Edits to an antibody Fv against a Lokiarchaeota FeS cluster biogenesis protein

The starting design was an antibody Fv set against an FeS cluster biogenesis domain-containing protein from a Candidatus Lokiarchaeota archaeon. Nothing was measured in a lab: structures and outcomes alike were computed.

Target: MSITLTKSAKTYIQEHRIDSLLLDVDTIQEGCTAIYSPNLTVISHSSNSYLGSDTKYAEIIERKNLKLYISNRFVDTFGPRNEFHLDLKGFFDKILTLTNIETKTKNICKV

Starting design: VH: QVQLVQSGGGVVQPGRSLKLSCLASGYTILDSVFNWVKQRPGRGLEWIGRIIPLFDSTHYNQDFKDRFTISRDKSKNTLYLQMNSLRPEDTAVYYCARAEDGALQDWGQGTLVTVSS VL: DIQMTQSPSTLSASVGDRVTITCKASENNDDYLSWYQQKPGKAPKLLIYGASSLQTGVPSRFSGSGSGTDFTLTISSLQPDDFATYYCGQHWYGSGTFGQGTKVEVK

This is the structural model for those sequences.
């Protein structure tokens, strides 16, 4: 299990004192197409009542004071993964982004 | 392609234990999620639980949690269902299945377990 | 835990009929709903995943529709090979469930 950070992602995590990230799935609908992409969000210990359920997360990965909480939804959508590459993307609104896992598309309309 | 070959079934007396095997071939079990499913004769499908072999992480249907344990052996590319304190109502065919996209894509052939005195 | 209610339990039909089977989830499942076909003595076979996506190798006369809590499997023109039992299933948040099944039999 490994988390690889770019220099910009590492700096951002350290500057903002981020200790926990949730890896989940973001869904965007364009007409009859659903687009599923990895979604990283910063979470805190104040939300850890949600973290105590044995059915809420597939796994928790810990590396050097950073915890990555992997949702069941992520595993169900993209499969289990043991390697995560994080980068900081965006120009004005900087966003921690998972870069080694591609988006997935699905047709959601009737035929 | 992925094949799931099941073994370990048979006739056992009530109160005994049995360990079912599910051998995956053509694919490492570390890349997928696996499930065990029970089907009593003439009855519907009943979900037992699942394992994520890469994490060694399991989740169970509460009806089975007390007596059934799902495990794996990475070196043998095999999944297991340990069934303890067997009862006559545990008489069923047991399936292992590989999940993808939240659905059970590939199924083993099933293993018959008969619990009778 | 999500419960799945399937209807009808048994359906009599003739070759060529349009067959409709419904599945109702107790909660919105974000379209994590699958359909399976099972013939006697055989393992189930996946037909539809994600409510409406046709599994590779499944004939196009099979289709899935619905969202949220209400889902439908349709066979547009029943063939002799389609007499079987059908199950809906959902395996969301590390838990799982199946509908009770629908047997499609010769009228």
């Amino acid at each position: 299990m490994s988390i690889t950070l770019t220099k910009s992602a590492k700096t951002y995590i350290q500057e903002h004192r981020i200790d926990s990230l949730l890896l989940d799935v973001d869904t965007i609908q364009e007409g009859c197409t659903a687009i599923y992409s990895p979604n990283l969000t910063v979470i805190s210990h104040s939300s850890n009542s949600y973290l105590g359920s044995d059915t809420k997360y597939a796994e928790i990965i810990e590396r050097k004071n950073l915890k990555l909480y992997i949702s069941n939804r992520f595993v169900d959508t993209f499969g289990p993964r043991n390697e995560f590459h994080l980068d900081l993307k965006g120009f004005f609104d900087k966003i921690l982004t998972l870069t080694n896992i591609e988006t997935k598309t699905k047709n959601i309309c009737k035929v | 392609q992925v094949q799931l070959v099941q073994s370990g079934g048979g006739v056992v007396q009530p109160g005994r234990s049995l360990k079912l095997s599910c051998l995956a071939s053509g694919y490492t079990i570390l890349d997928s999620v696996f499930n065990w499913v029970k089907q009593r004769p003439g009855r519907g499908l009943e979900w037992i639980g699942r394992i994520i072999p890469l994490f060694d992480s399991t989740h169970y249907n509460q009806d089975f949690k007390d007596r059934f344990t799902i495990s794996r052996d990475k070196s043998k590319n095999t999944l297991y269902l340990q069934m303890n304190s067997l009862r006559p109502e545990d008489t069923a065919v047991y399936y292992c299945a590989r999940a993808e996209d939240g659905a059970l894509q590939d199924w083993g052939q099933g293993t018959l377990v008969t619990v009778s005195s | 835990d999500i419960q799945m209610t399937q209807s009808p339990s048994t359906l009599s039909a003739s070759v060529g009929d349009r067959v409709t089977i419904t599945c109702k989830a107790s909660e919105n499942n974000d379209d994590y709903l699958s359909w399976y076909q099972q013939k006697p003595g055989k393992a189930p076979k996946l037909l539809i995943y994600g409510a409406s996506s046709l599994q590779t190798g499944v004939p196009s006369r099979f289709s899935g529709s619905g969202s949220g809590t209400d889902f439908t499997l349709t066979i547009s023109s029943l063939q002799p090979d389609d007499f079987a039992t059908y199950y809906c299933g959902q395996h969301w948040y590390g838990s799982g469930t199946f509908g009770q099944g629908t047997k499609v039999e010769v009228k």

Numbering is sequential along each chain. HC and LC mark the binder's heavy and light chains, and unmarked residues are the target's.

In CDR-H2, HC Ile52, HC Leu54 and HC Phe55 covered Met1, Ala58, Glu59 and the loop from Pro80 to Asn82. HC Arg50 hydrogen-bonded to Asn72, and HC Ser57 to the Ala58 backbone. In CDR-H3, HC Asp101 made a backbone hydrogen bond with helical Asp76 and a salt bridge with Lys104. LC Asp30 and LC Trp92 met Arg73. Each mutant was built on and compared with the incumbent, the best design so far.

Mutant 1. Modeling suggested that, upon changing LC tyrosine 49 to phenylalanine and LC tyrosine 93 to arginine, the binder gained affinity. Framework position 49 went from no steady contact to grazing Lys106. In CDR-L3, the tyrosine had brushed Thr55, Asn72 and Asp76, whereas the arginine lay near the like charge of Arg73. These contacts did not explain the gain. Both edits were carried forward.

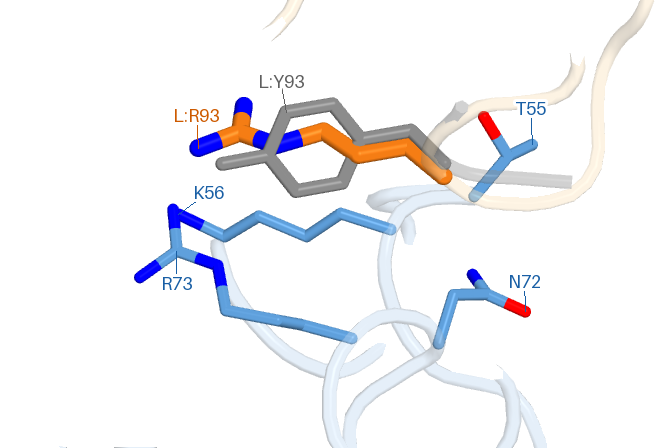
LC tyrosine 93 to arginine near Thr55, Lys56, Asn72 and Arg73, with the old side chain gray, the new one orange and target residues blue. The close-ups each come from a single predicted structure, whose polar contacts are dashed; some don't hold up in repeat predictions, and the text doesn't count them.

Mutant 2. Changing HC serine 32 to leucine, HC phenylalanine 55 to asparagine, LC tyrosine 32 to histidine and LC arginine 93 to glutamate greatly weakened predicted binding. No reliable complex emerged. HC Phe55 had covered Met1 and Glu59, and LC Tyr32 in CDR-L1 had engaged Asp76 and Thr77, so losing those rings may have mattered. The incumbent stayed.

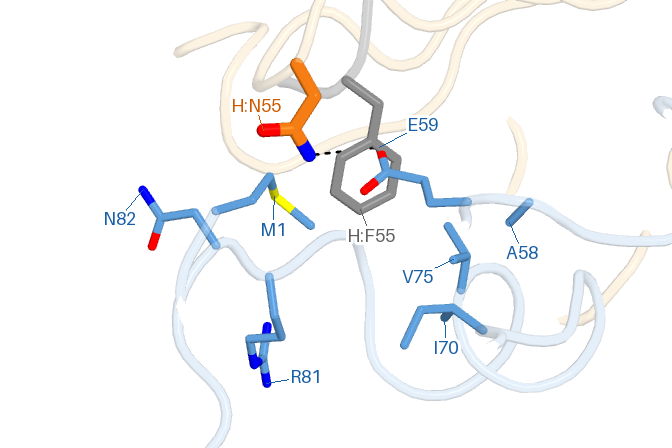
HC phenylalanine 55 to asparagine, with Met1, Ala58, Glu59 and Val75.

Mutant 3. With HC serine 57 to asparagine and HC aspartate 101 to phenylalanine, the binder's modeled hold tightened. The asparagine kept the bond to the Ala58 backbone. The phenylalanine traded salt bridges with Lys104 and Lys106 for packing against both lysines, Tyr36 and Thr77, and its backbone bonded to Asp76. Lysine's long hydrocarbon stem can support a ring, which may have been worth more than exposed charge pairs. HC Ile52 also reached Val75. This became the incumbent.

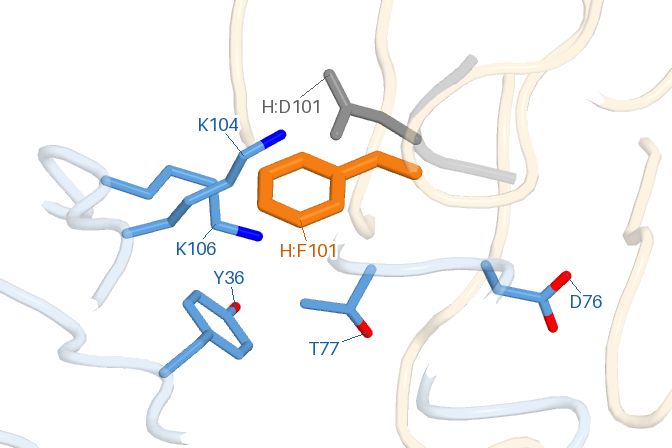
HC aspartate 101 to phenylalanine, with Tyr36, Asp76, Thr77, Lys104 and Lys106.

Mutant 4. Upon changing HC leucine 54 to arginine and HC glycine 102 to histidine, the binder lost affinity in the model. The arginine kept leucine's contacts along the Pro80 loop and added a bond to its backbone. In CDR-H3, the histidine pressed on Arg73 and Asp76, and LC Tyr32 lost its bond to Thr77. Positive charge beside Arg81, or crowding at the helix, may have been the cost. Neither edit was kept.

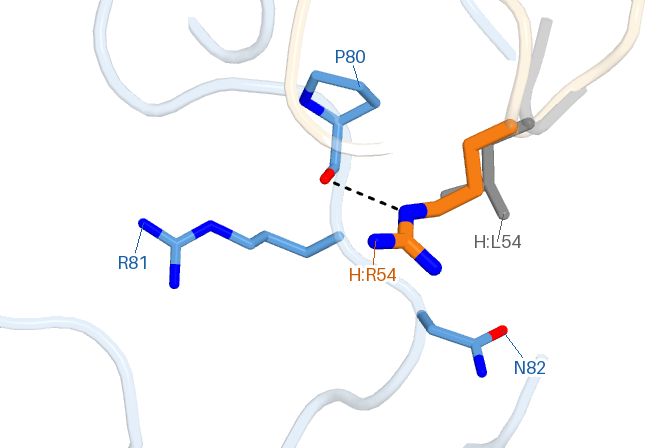
HC leucine 54 to arginine, with Pro80, Arg81 and Asn82.

Mutant 5. Changing HC alanine 99 to leucine and HC phenylalanine 101 to aspartate weakened predicted binding. The leucine gave CDR-H3 a new contact with Asp76. The aspartate restored the salt bridges with Lys104 and Lys106 but gave up the ring's packing. Together with mutant 3, this suggested that the site preferred an aromatic surface to a complementary charge. The incumbent stood.

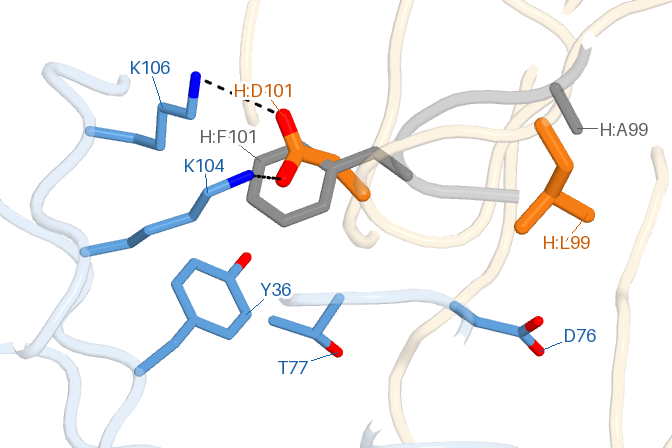
HC phenylalanine 101 to aspartate and HC alanine 99 to leucine, with Tyr36, Asp76, Thr77, Lys104 and Lys106.

Mutant 6. With HC valine 33 to isoleucine and LC glycine 94 to leucine, the predicted hold loosened sharply. The isoleucine in CDR-H1 only skimmed Val75 and Asp76, and the leucine in CDR-L3 lost glycine's faint contact with Asn72 and Asp76. The binder shifted, separating HC Arg50 from Asn72, HC Ile52 from Val75 and HC Phe55 from Ala58. Added bulk may have displaced it. Both edits were dropped.

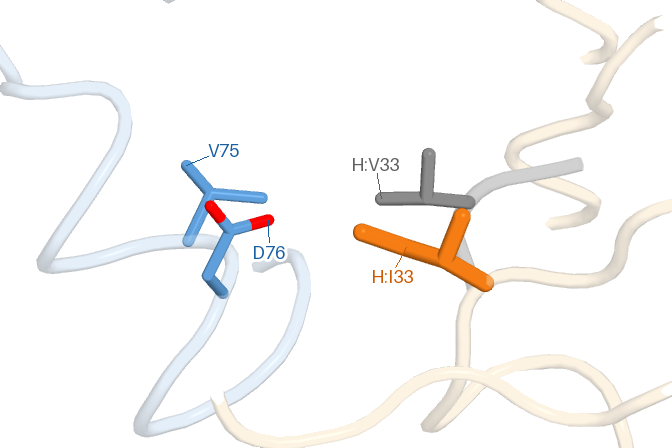
HC valine 33 to isoleucine, with Val75 and Asp76.

Mutant 7. Modeling suggested that, upon changing HC valine 33 to glutamate, HC leucine 54 to lysine, HC phenylalanine 101 to aspartate and LC arginine 93 to tyrosine, the binder lost much of its affinity. It could not be placed with confidence. The edits put charges where hydrophobic side chains had faced Val75, Pro80 and Tyr36, a plausible cause. They also replaced LC Arg93, whose backbone by then bonded to Asp76. None was kept.

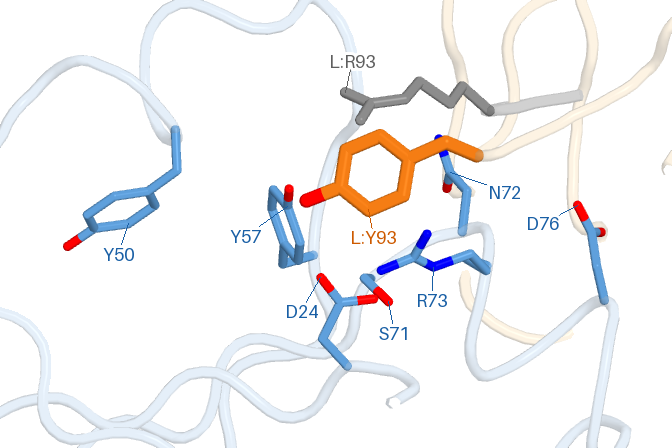
LC arginine 93 to tyrosine, with Tyr50, Tyr57, Asn72, Arg73 and Asp76.

Mutant 8. Changing HC alanine 99 to leucine and LC arginine 93 to aspartate weakened binding in the model. The leucine again met Asp76, while the backbone bond from LC position 93 moved from Asp76 to Asn72. HC Phe55 left Ala58 and gained Arg81. These exchanges offered no clear reason for the loss, and the incumbent remained.

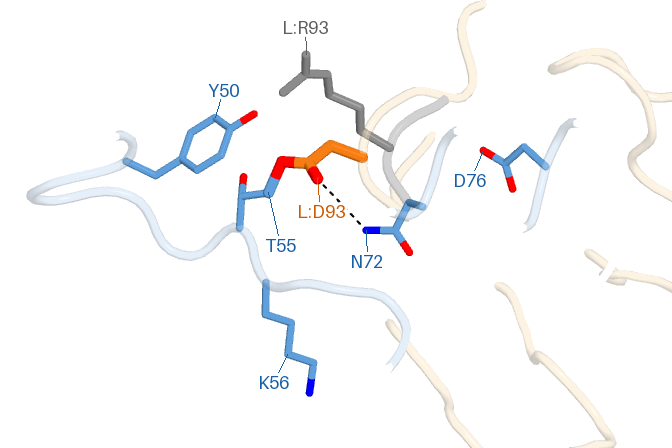
LC arginine 93 to aspartate, with Thr55, Lys56, Asn72 and Asp76.

Mutant 9. With HC leucine 54 to asparagine, HC glycine 102 to asparagine, LC phenylalanine 49 to methionine and LC serine 53 to glutamine, the computed hold loosened greatly. HC Asn54 bonded to Asn82 but covered less of the loop, and HC Asn102 bonded to Asp76. LC Met49 lay against Lys106, and LC Gln53 in CDR-L2 left Lys106 for Tyr36 and Ile108. Despite the new hydrogen bonds, the binder shifted, bringing LC Arg93 near the like charge of Lys56. As in mutant 4, filling HC position 102 coincided with LC Tyr32 losing Thr77. The edits were discarded.

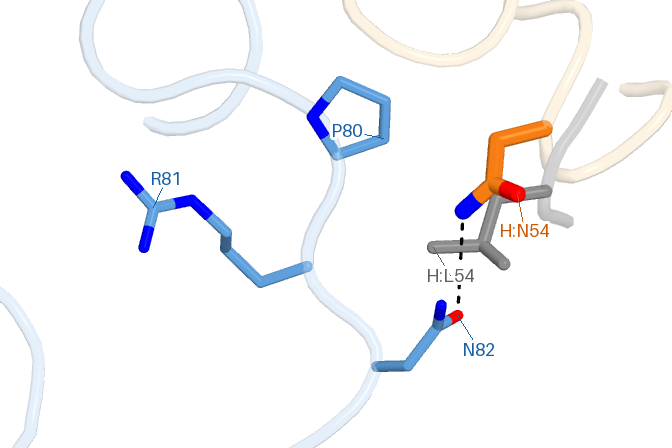
HC leucine 54 to asparagine, with Pro80, Arg81 and Asn82.

Mutant 10. Upon changing HC leucine 30 to isoleucine, HC serine 32 to valine, HC phenylalanine 101 to valine and LC glycine 94 to aspartate, the binder suffered a large predicted loss of affinity. The model found no dependable arrangement. The two CDR-H1 residues had only brushed Pro80. Likelier causes were a valine too short to span Tyr36 and the lysines, or a new negative charge near Asp76. The incumbent stayed.

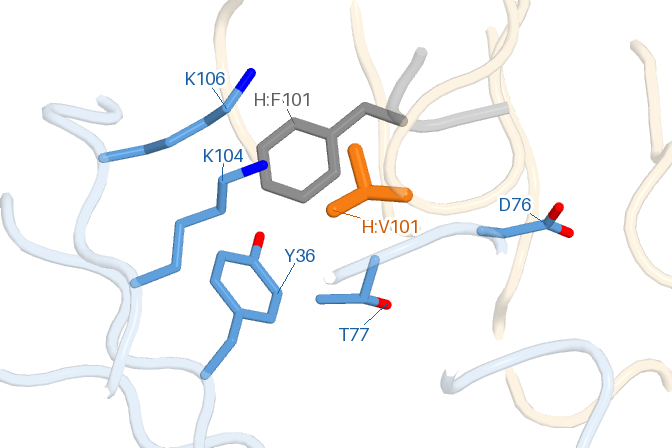
HC phenylalanine 101 to valine, with Tyr36, Thr77, Lys104 and Lys106.

Mutant 11. Changing HC valine 33 to isoleucine and HC asparagine 57 to isoleucine greatly weakened predicted binding. HC Ile33 rested more firmly on Val75, but HC Ile57 had no polar side chain to bond to the Ala58 backbone. The binder shifted and lost the same CDR-H2 contacts as in mutant 6, casting suspicion on the shared HC Ile33. Neither edit was kept.

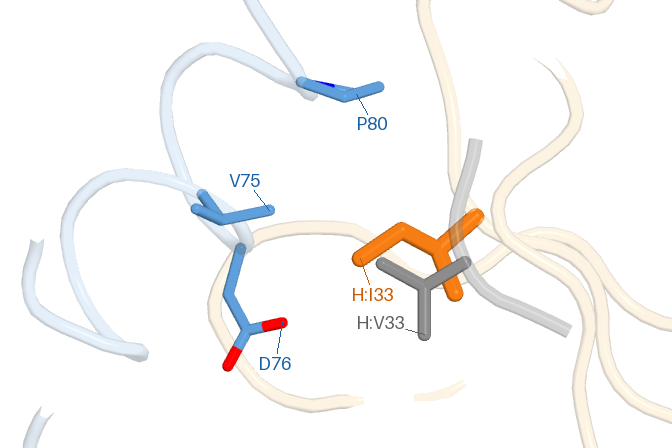
HC valine 33 to isoleucine, with Val75, Asp76 and Pro80.

Mutant 12. With HC phenylalanine 55 to tryptophan, HC alanine 99 to leucine, LC histidine 91 to arginine and LC arginine 93 to aspartate, the modeled hold tightened. The larger tryptophan kept phenylalanine's contacts, reached Val75 and Arg81, and hydrogen-bonded to the Arg81 backbone and Asn82. In CDR-L3, where histidine had grazed Asp76, LC Arg91 formed a salt bridge with it and bonded to Asn72, which HC Arg50 released. HC Leu99 met Asp76, and the LC Asp93 backbone bonded to Thr55. Those last two edits alone had lost ground in mutant 8, so the gain probably depended on the tryptophan, the new arginine or both. All four were carried forward.

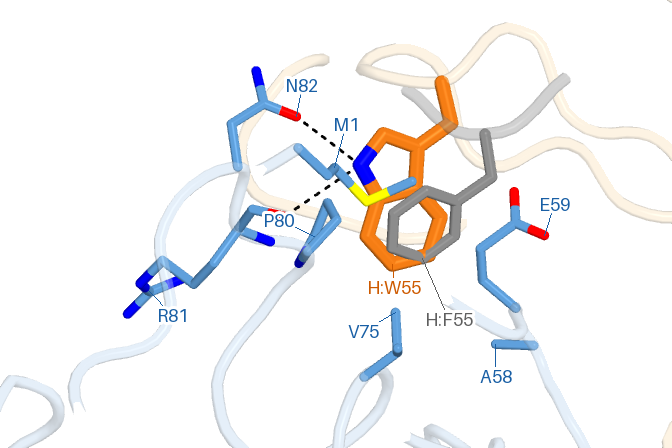
HC phenylalanine 55 to tryptophan, with Met1, Ala58, Glu59, Val75, Pro80, Arg81 and Asn82.

Mutant 13. Modeling suggested that, upon changing HC tryptophan 55 to phenylalanine and LC aspartate 93 to tyrosine, the binder lost a great deal of affinity. Smaller and lacking a ring NH, the phenylalanine retained Met1, Pro80 and Arg81 but made no hydrogen bonds. The tyrosine lay against Thr55 and Lys56 without the backbone bond. This supported a role for the tryptophan without isolating it. The incumbent stood.

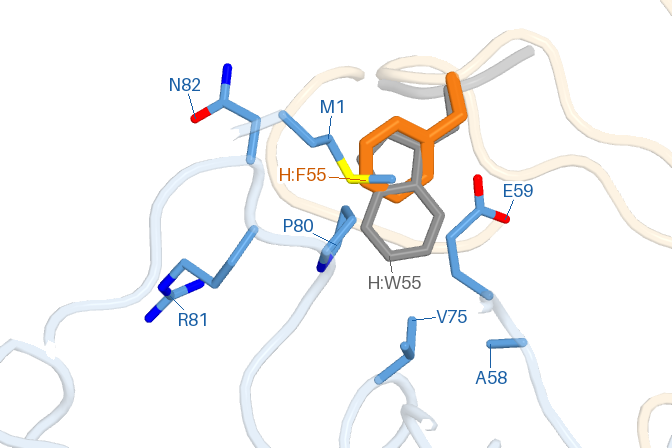
HC tryptophan 55 to phenylalanine, with Met1, Ala58, Glu59, Val75, Pro80, Arg81 and Asn82.

Mutant 14. Changing HC leucine 99 to phenylalanine and LC serine 53 to threonine weakened computed binding. The ring only skimmed Asp76, perhaps fitting less well than the flexible leucine. The threonine kept serine's contact with Ile108, but LC Phe49 lost that residue, and LC Leu54 came away from Ile108 and Cys109. Both edits were dropped.

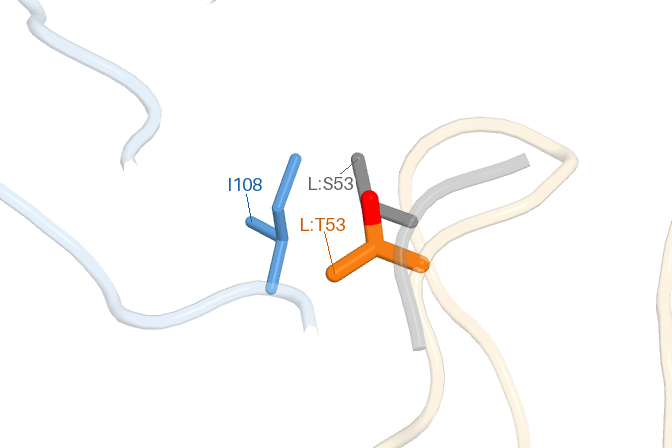
LC serine 53 to threonine, with Ile108.

Mutant 15. With HC leucine 30 to isoleucine, HC glycine 102 to isoleucine, LC leucine 54 to serine and LC arginine 91 to phenylalanine, the predicted hold loosened. HC Ile30 still just brushed Pro80, and HC Ile102 took over the backbone bond to Asp76 from HC Phe101. LC Ser54 lost Ile108 and Cys109. LC Phe91 could supply neither the salt bridge to Asp76 nor the bond to Asn72, and HC Trp55 lost its hydrogen bonds. These polar losses may have been the main cost. The incumbent remained.

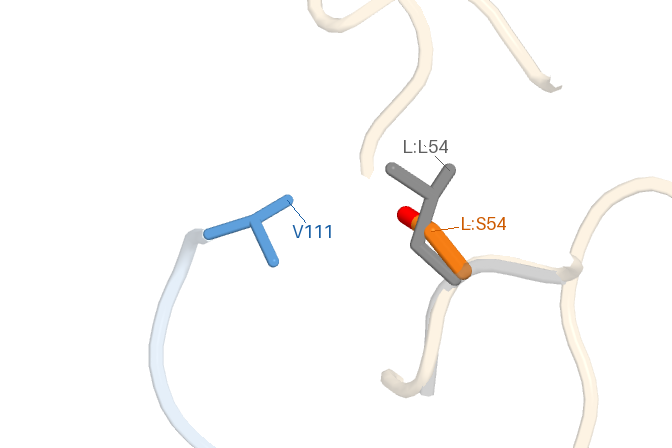
LC leucine 54 to serine near Val111, with the old binder laid onto the new pose.

Mutant 16. Upon changing LC phenylalanine 49 to methionine and LC tryptophan 92 to glutamate, the binder roughly retained its predicted affinity. The methionine kept Lys106 but not Ile108. The glutamate exchanged packing against Lys56 and Arg73 for a salt bridge with Arg73, a reasonable trade on a basic surface. LC Leu54 again lost its contacts, suggesting that they were dispensable or compensated. The incumbent was kept.

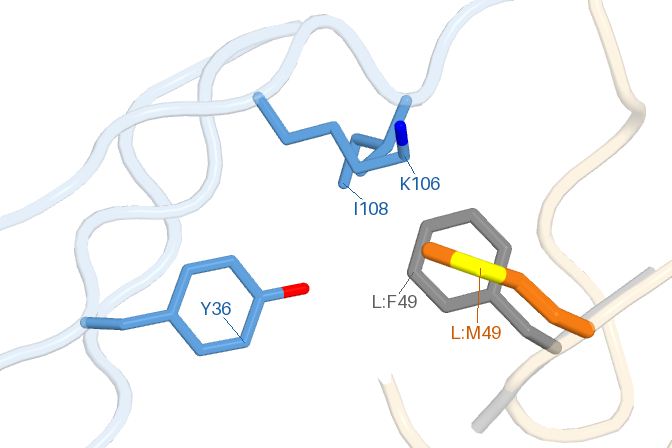
LC phenylalanine 49 to methionine, with Tyr36, Lys106 and Ile108.

Mutant 17. Changing HC valine 33 to proline, LC tyrosine 32 to lysine, LC serine 53 to valine and LC arginine 91 to phenylalanine weakened predicted binding. The proline settled against Val75, and LC Val53 kept Ile108. The lysine made no steady contact where tyrosine had lain on Arg73 and bonded to Asp76, and LC Phe91 again merely grazed Asp76. Removing these partners of Asp76 was the likeliest cause. None of the edits was kept.

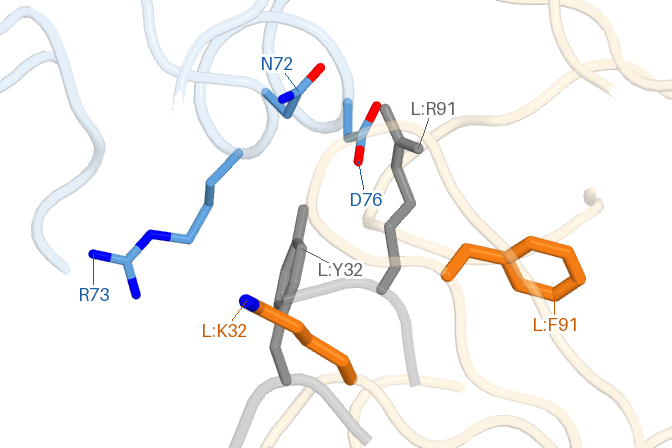
LC tyrosine 32 to lysine and LC arginine 91 to phenylalanine, with Asn72, Arg73 and Asp76.

Mutant 12 was the best design overall, with a confidently modeled interface and far better predicted binding than the start. It carried HC Trp55, HC Asn57, HC Leu99, HC Phe101, LC Phe49, LC Arg91 and LC Asp93.

Final design: VH: QVQLVQSGGGVVQPGRSLKLSCLASGYTILDSVFNWVKQRPGRGLEWIGRIIPLWDNTHYNQDFKDRFTISRDKSKNTLYLQMNSLRPEDTAVYYCARLEFGALQDWGQGTLVTVSS VL: DIQMTQSPSTLSASVGDRVTITCKASENNDDYLSWYQQKPGKAPKLLIFGASSLQTGVPSRFSGSGSGTDFTLTISSLQPDDFATYYCGQRWDGSGTFGQGTKVEVK

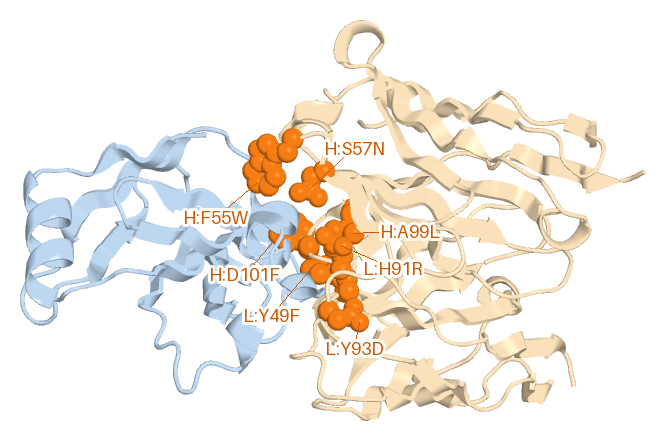
The final complex, with the target pale blue, the binder pale orange and side chains that differ from the start as orange spheres.

Because edits always came in groups, preferences at single positions remained inferences. The predictions favored a binder that surrounded Asp76, using a positive side chain at LC 91, a hydrogen-bonding ring at LC 32, leucine at HC 99 and the backbone of HC 101. On one side, they favored tryptophan at HC 55 and leucine at HC 54 over the Pro80 loop, with a small polar residue at HC 57 for the Ala58 backbone. On the other, they favored an aromatic ring at HC 101 against Tyr36, Thr77 and Lys106, leaving Lys104 to HC Glu100. Beside Arg73, LC 92 tolerated either a ring or an acid.

The predictions disfavored designs that replaced HC Val33, HC Gly102 or LC Gly94, all close to the helix. They also disfavored trading hydrophobic packing at HC 54, HC 55 or HC 101 for polar or charged side chains, even when that added hydrogen bonds or salt bridges.